Client: The target is UDP-glucose 4-epimerase, or possibly one domain of it. Its site combines hydrophobic side chains, a glycine-rich loop and several charged residues.

Target sequence: MSLAVPARILATPEAEAWIERLRAKHGDLMFHQSGGCCDGSAPMCFCAGEFRVGGQDVLLGTLTGDTQVWIGAAQFEYWRHTQVTIDVVPGRGSGMSLEAPEGVRFIIRSRVFSDAEAEALAAAGEPRRGDAPPGNESR

Starting minibinder, 67 residues: MRYLTLAQLREAFEEFYREAEDEGQRRVLRRALDALDEMERDGDVTDQQMINSFNQGYMLLREYVLQ

Here is the predicted structure of the unmutated complex.
Amino acid sequence: MSLAVPARILATPEAEAWIERLRAKHGDLMFHQSGGCCDGSAPMCFCAGEFRVGGQDVLLGTLTGDTQVWIGAAQFEYWRHTQVTIDVVPGRGSGMSLEAPEGVRFIIRSRVFSDAEAEALAAAGEPRRGDAPPGNESR
Amino acid sequence: MRYLTLAQLREAFEEFYREAEDEGQRRVLRRALDALDEMERDGDVTDQQMINSFNQGYMLLREYVLQ
Repeated sequence: MSLAVPARILATPEAEAWIERLRAKHGDLMFHQSGGCCDGSAPMCFCAGEFRVGGQDVLLGTLTGDTQVWIGAAQFEYWRHTQVTIDVVPGRGSGMSLEAPEGVRFIIRSRVFSDAEAEALAAAGEPRRGDAPPGNESR
Repeated sequence: MRYLTLAQLREAFEEFYREAEDEGQRRVLRRALDALDEMERDGDVTDQQMINSFNQGYMLLREYVLQ
């Protein structure tokens, strides 16, 4: 018997509240979990469309306000067995991330899926990829 | 990707801004440059977490601006 397919991306109640506050101020949003080392990596929050996502980007899922969360495909191979939760803490985030002027920063927290959860995800198929042209952003 | 100092990050973001292909990219880069200015005014130029965060942003923007 298969477990229901778990979400790959979640947000804490406080992070959801901040997403809605930022949506009110900036319009529709997106996140990109940039590459780099596991610790210290932070999701970056942008207005929807500020970055075009292509075949090298994987959609982890959506959060409140239809906010899409993207990750690089190479990084997804590292994270595919991990449920990612976006949280928010006091501090100053990246200057390009929309929450930084608010005195907070988004962070990730994670847990490994159980074997049953991983099986359900595998059976559901691969996550969506972006549709921008590969390699070269000009087209 | 090399790890950049604050001065190198500013120079790179200024170059990306001049080369940006659309308004979304320019907005992100203006935001980054304004944040570097604020960091310098606050005297926070040695905050390693912020420096690391700007380097992560540089790597992302390099993927989307320069190729």

How do they meet?

Consultant: Mainly through binder helices 2 and 3, which cover target Phe46, Phe51 and Met96 and reach Glu50, Asp57, Arg92 and Arg105. Every structure and binding outcome here comes from computation, not experiment.

Client: Take V28I. Binder Val28, in helix 2, rests against target Phe46, Glu50, Phe51 and Met96.

Consultant: The mutant ranks better and becomes the running best. Ile28 keeps the same neighbours, so its extra carbon probably fills this largely hydrophobic patch more fully.

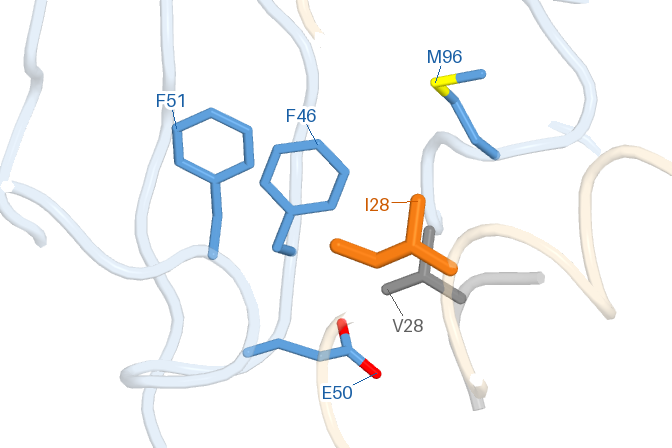
V28I, with the old side chain gray, the new one orange, and target Phe46, Glu50, Phe51 and Met96 blue. These views use one predicted model apiece and draw its polar contacts as dashes; the text counts only contacts that most of the models share.

Client: What about G24K with R27H in helix 2? Binder Gly24 grazes target Glu50, while Arg27 forms a salt bridge with it.

Consultant: The modelled interface deteriorates sharply. Lys24 only brushes target Gly49, and His27 hardly reaches Glu50. Losing the bridge to a shorter, mostly neutral histidine is a likely cause, though the lysine may contribute.

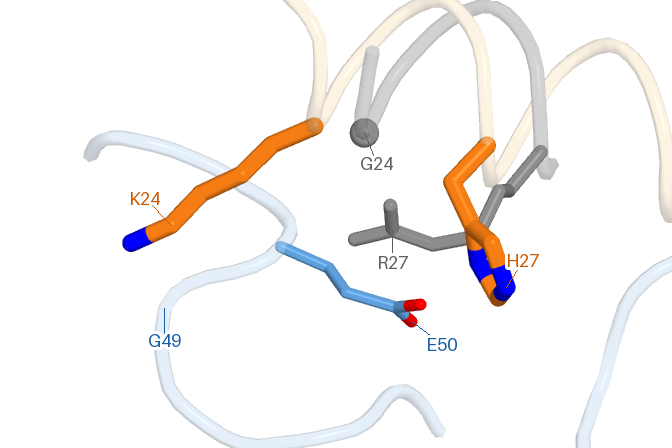
G24K and R27H with target Gly49 and Glu50.

Client: And Q56L with G57W in helix 3? Binder Gln56 hydrogen-bonds to the backbone of target Gly40 and Ala42 and touches Ser41; Gly57 skims target Met44 and Met96.

Consultant: This pair ranks worse. Leu56 meets target Cys38, Gly40 and Ser41, and Trp57 reaches Phe46, Phe51 and Met96. However, the glutamine's hydrogen bonds go, as does binder Asp42's bridge to target Arg92. The added bulk may shift the binder.

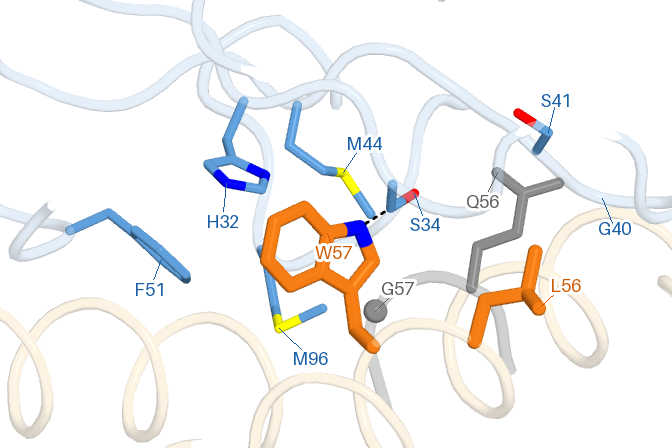
Q56L and G57W with target Gly40, Ser41, Met44, Phe51 and Met96.

Client: Consider R31E with L60K. Binder Arg31 pairs with target Glu50, bonds to Met96's backbone and lies against Met96 and Leu98. Binder Leu60 contacts target His32, Ser34, Phe46 and Phe51.

Consultant: It ranks far worse, and the binder cannot be placed reliably. Plausibly Glu31 repels target Glu50 while Lys60 puts a charge into a hydrophobic patch, but their effects are not separated.

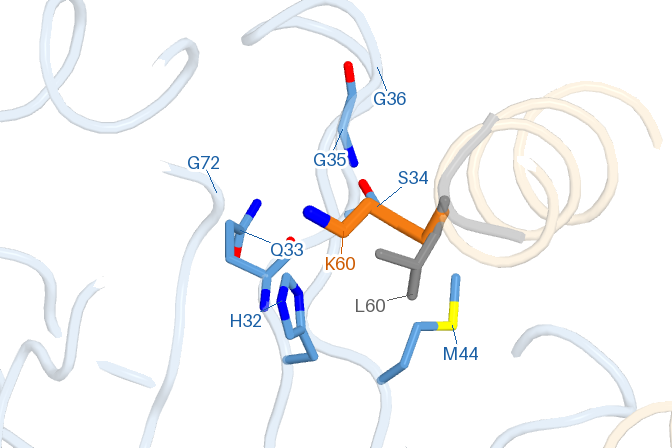
L60K laid onto the earlier design's pose, near target His32, Ser34 and Met44.

Client: How about S53D with Y64K in helix 3? Binder Ser53 touches target Ser94; Tyr64 leans on target Phe51 and Arg52, bonding to the latter's backbone.

Consultant: The modelled interface improves, and both mutations carry forward. Asp53 adds a salt bridge to target Arg105. Lys64 adds one to target Asp57 while keeping the Phe51 contact and backbone bond. Either charge pair, or both, could explain the gain.

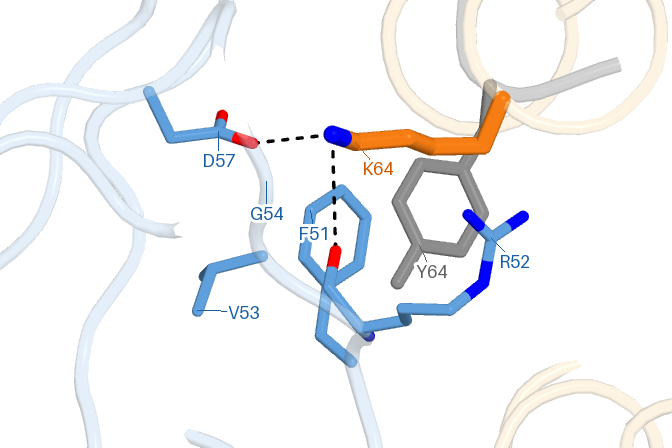
Y64K with target Phe51, Arg52 and Asp57.

Client: What of A35T with M50H? Binder Ala35, in helix 2, sits on target Gly95, and Met50, in helix 3, on target Arg92.

Consultant: The mutant ranks worse. Each new residue hydrogen-bonds to its partner's backbone, but binder Gln49 and Gln56 lose their bonds to the target backbone. The new polar contacts may come at the expense of the surrounding fit.

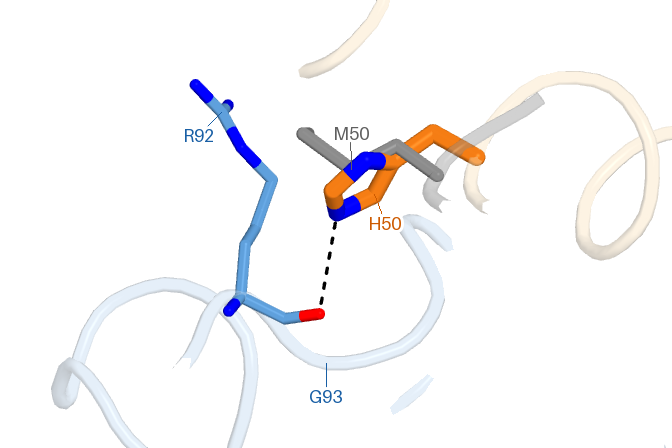
M50H with target Arg92 and Gly93.

Client: And I28R with Q49W? Binder Ile28 occupies the hydrophobic patch; Gln49 touches target Arg105 and bonds to Arg92's backbone.

Consultant: This ranks far worse, with no dependable binding arrangement. Burying arginine among target Phe46, Phe51 and Met96 is probably costly despite nearby Glu50, although the tryptophan could also interfere.

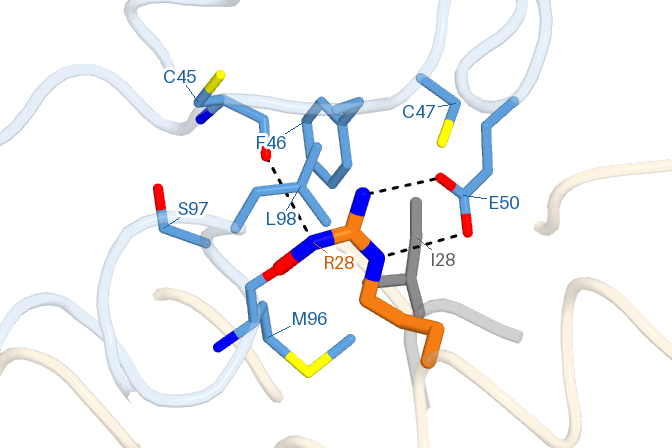
I28R with target Phe46, Glu50, Met96 and Leu98.

Client: Suppose those same residues, with the same starting contacts, undergo I28V and Q49E.

Consultant: The modelled interface deteriorates. Glu49 gains a bridge to target Arg105 but drops the Arg92 bond, and Val28 loses target Phe51. The extra charge pair apparently cannot offset these losses.

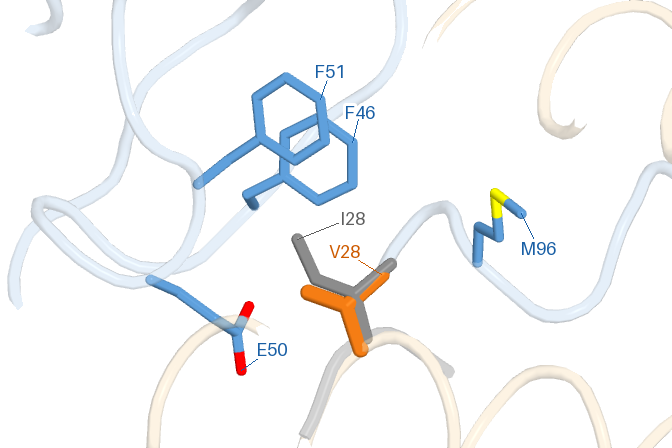
I28V with target Phe46, Glu50, Phe51 and Met96.

Client: What about I28T with K64A? Binder Ile28 lies in its patch, while Lys64 engages target Phe51, Arg52 and Asp57.

Consultant: Against the running best, it ranks far worse. Thr28 hydrogen-bonds to target Glu50 but leaves Phe51, and Ala64 retains only Phe51. A more polar residue in the patch and the missing Asp57 bridge may both matter.

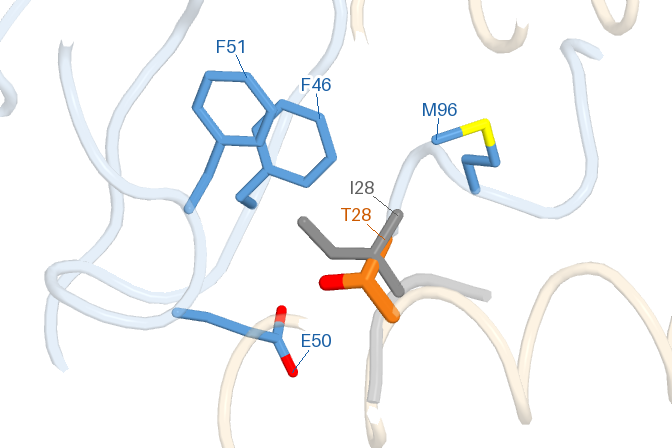
I28T with target Phe46, Glu50, Phe51 and Met96.

Client: Take A35L with L60V. Binder Ala35 faces target Gly95, and Leu60 now spans target His32, Ser34, Met44, Phe46 and Phe51.

Consultant: There is a large deterioration in the modelled interface. Val60 no longer reaches His32 or Phe46. Leu35 still touches Gly95, but binder Ala32 parts from target Met96. One side chain may be too short and the other too bulky.

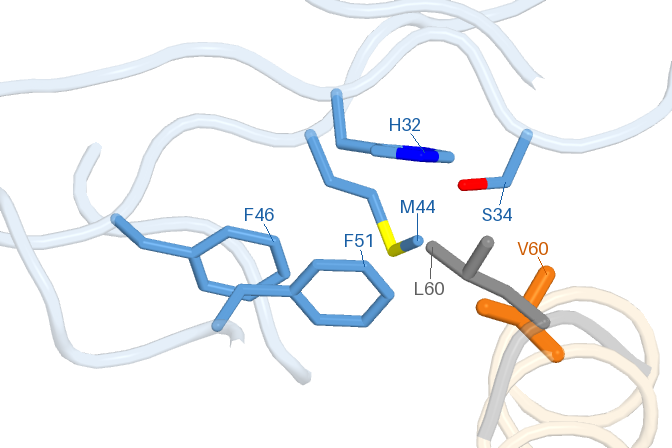
L60V with target His32, Ser34, Met44, Phe46 and Phe51.

Client: How about M1Q with M59Y? Neither binder Met1, at the chain's start, nor Met59, in helix 3, consistently touches the target.

Consultant: The pair ranks better and joins the running best. Neither new residue makes lasting target contact, and binder Gln56 loses its hold on target Gly40 and Ser41. The contacts do not explain this gain.

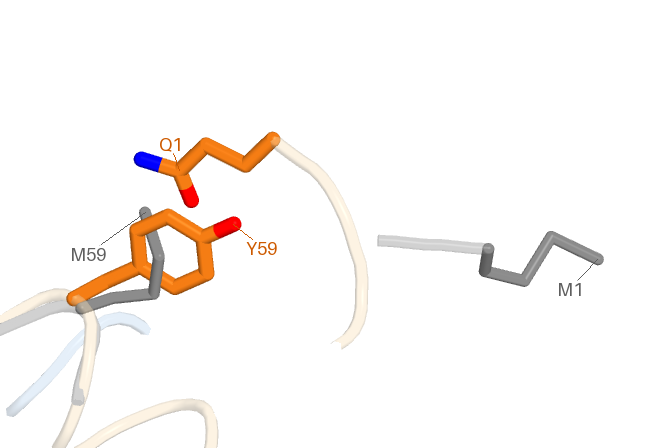
M1Q and M59Y, with no target residue near enough to draw.

Client: And Q25I with D42E in helix 2? Binder Gln25 grazes target Glu50, and Asp42 now scarcely reaches target Arg92.

Consultant: The modelled interface improves, so both are kept. Glu42 forms a salt bridge with Arg92, while Ile25 remains marginal and binder Ile28 slips off target Phe51. Glutamate's longer reach is a plausible reason for the gain, though neither mutation is tested alone.

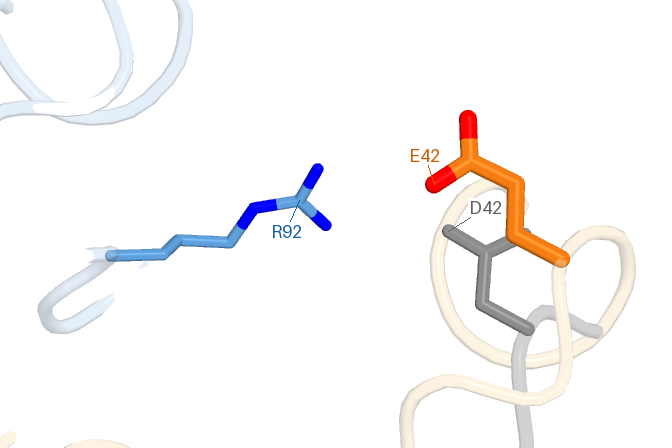
D42E with target Arg92.

Client: What does M50R do? Binder Met50 lies along target Arg92.

Consultant: The ranking is essentially unchanged, and methionine stays. Arg50 touches target Arg92 and Gly93 and bonds to Gly93's backbone. That may be cancelled by placing two positive charges close together.

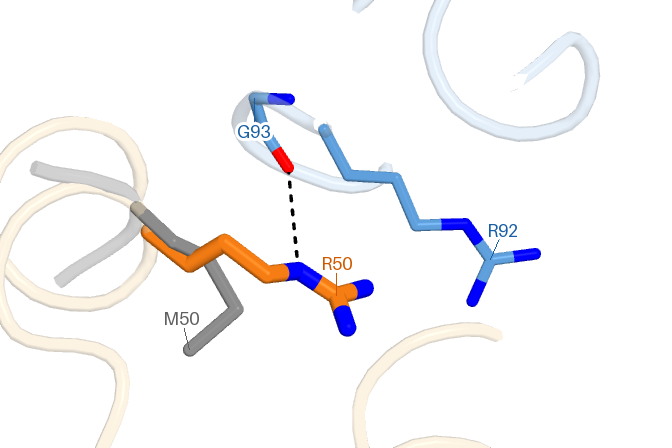
M50R with target Arg92 and Gly93.

Client: And Y58S? Binder Tyr58, in helix 3, only brushes target Met96.

Consultant: It ranks worse. Ser58 is similarly peripheral, so its direct contacts offer no explanation. The ring might instead support the binder's own helical packing.

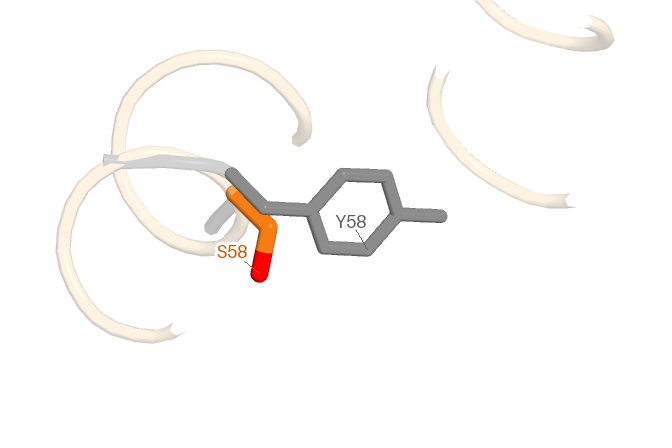
Y58S, with no target residue near enough to draw.

Client: Consider D53Y. Binder Asp53 touches target Gly93 and Ser94 and pairs with Arg105.

Consultant: The modelled interface deteriorates. Tyr53 contacts all three, plus target Ala42, but cannot form the salt bridge. This single mutation suggests that charge matters more here than covering extra surface.

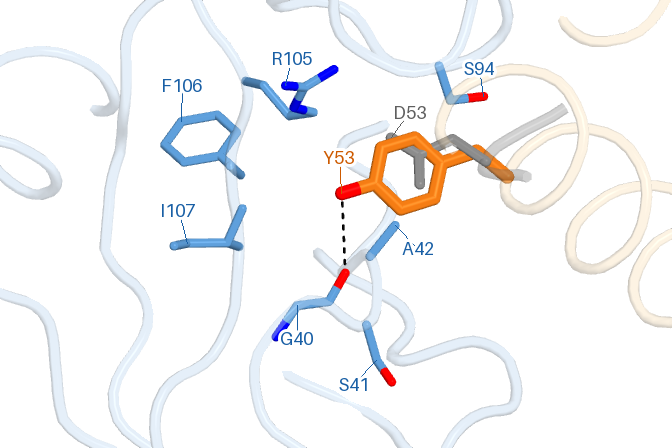
D53Y with target Ala42, Ser94 and Arg105.

Client: What about I28Y? Binder Ile28 currently contacts target Phe46, Glu50 and Met96.

Consultant: That ranks far worse. Tyr28 adds target Phe51 and a backbone hydrogen bond to Glu50, yet binder Arg27 loses its Glu50 bridge and Arg31 its packing against target Gly95 and Met96. The ring probably crowds its neighbours out of position.

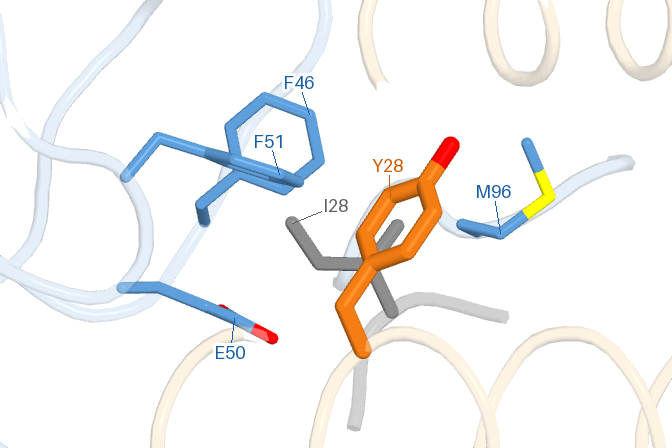
I28Y with target Phe46, Glu50, Phe51 and Met96.

Client: And M39Y with R62Y? Binder Met39, in helix 2, rests on target Arg92; Arg62, in helix 3, has no regular target partner.

Consultant: The mutant ranks far worse, and its placement is too uncertain to read contacts from. Tyr39 might crowd the target loop, or either mutation might disturb the binder's fold.

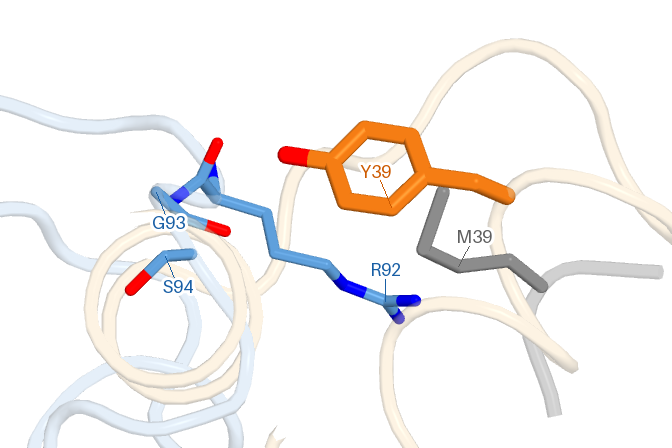
M39Y laid onto the earlier design's pose, near target Arg92, Gly93 and Ser94.

Client: Take I28V with D53S. Binder Ile28 meets target Phe46, Glu50 and Met96; Asp53 meets target Gly93, Ser94 and Arg105.

Consultant: Restoring these starting residues makes the modelled interface deteriorate greatly. Val28 loses Met96, and Ser53 keeps the loop contacts without the Arg105 bridge. Both losses probably count, consistent with earlier mutants at these positions.

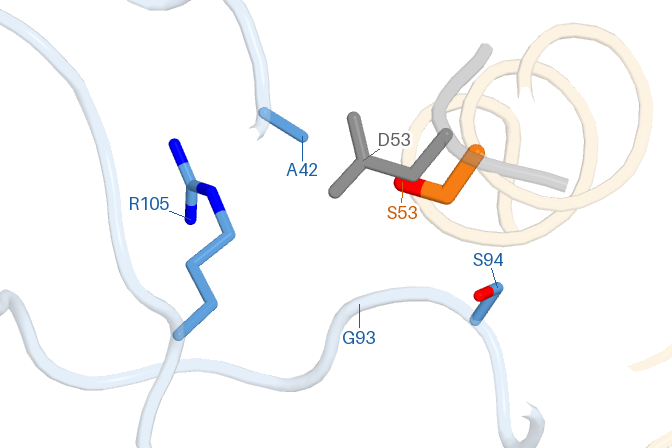
D53S with target Ala42, Gly93, Ser94 and Arg105.

Client: How does G24A fare? Binder Gly24 makes only glancing contact with target Glu50.

Consultant: It ranks worse, although Ala24 now sits against Glu50. The contacts give no clear reason. Since the lysine mutant also fell behind, glycine may offer useful clearance or backbone freedom.

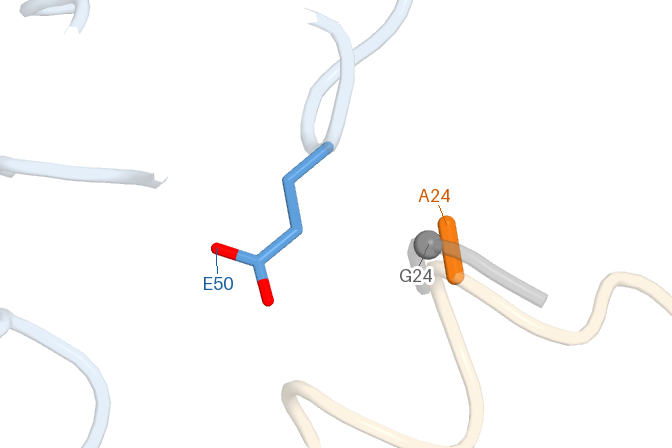
G24A with target Glu50.

Client: Which design is best overall?

Consultant: The one carrying M1Q, Q25I, V28I, D42E, S53D, M59Y and Y64K. It ranks far better than the start, and its interface is predicted with confidence.

Final sequence: QRYLTLAQLREAFEEFYREAEDEGIRRILRRALDALDEMEREGDVTDQQMINDFNQGYYLLREKVLQ

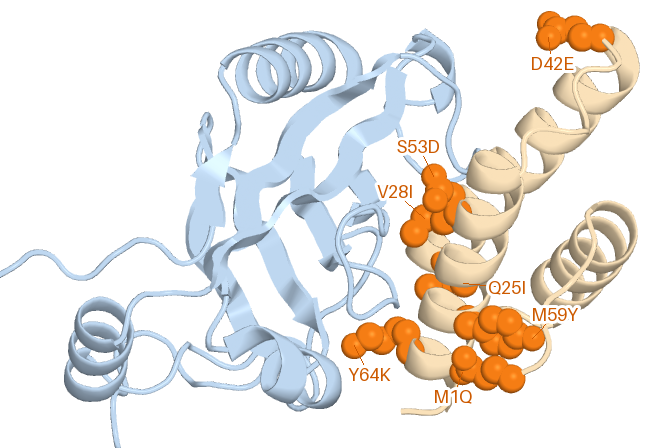
The final complex, with the target pale blue, the binder pale orange and side chains that differ from the start as orange spheres.

Client: What does this target want from a binder?

Consultant: The predictions favor medium-sized aliphatic side chains at the centre: binder Ile28 against target Phe46 and Met96, and Leu60 across target His32, Met44, Phe46 and Phe51. Binder Phe13, Ala32, Ala35, Phe54 and Leu61 complete the packing, though none is varied alone.

Around that centre, they favor complementary charges with enough reach: binder Arg27 and Arg31 for target Glu50, Glu42 for target Arg92, Asp53 for target Arg105, and Lys64 for target Asp57. They also favor keeping binder Gly24 and Tyr58, despite their scant contact.

They disfavor charged or shorter residues at binder positions 28 and 60, tyrosine at 28 or 53, and added bulk at 35, 39 or 57, although much of that evidence comes from paired mutations. In these models, a new contact seldom pays when it displaces an existing salt bridge.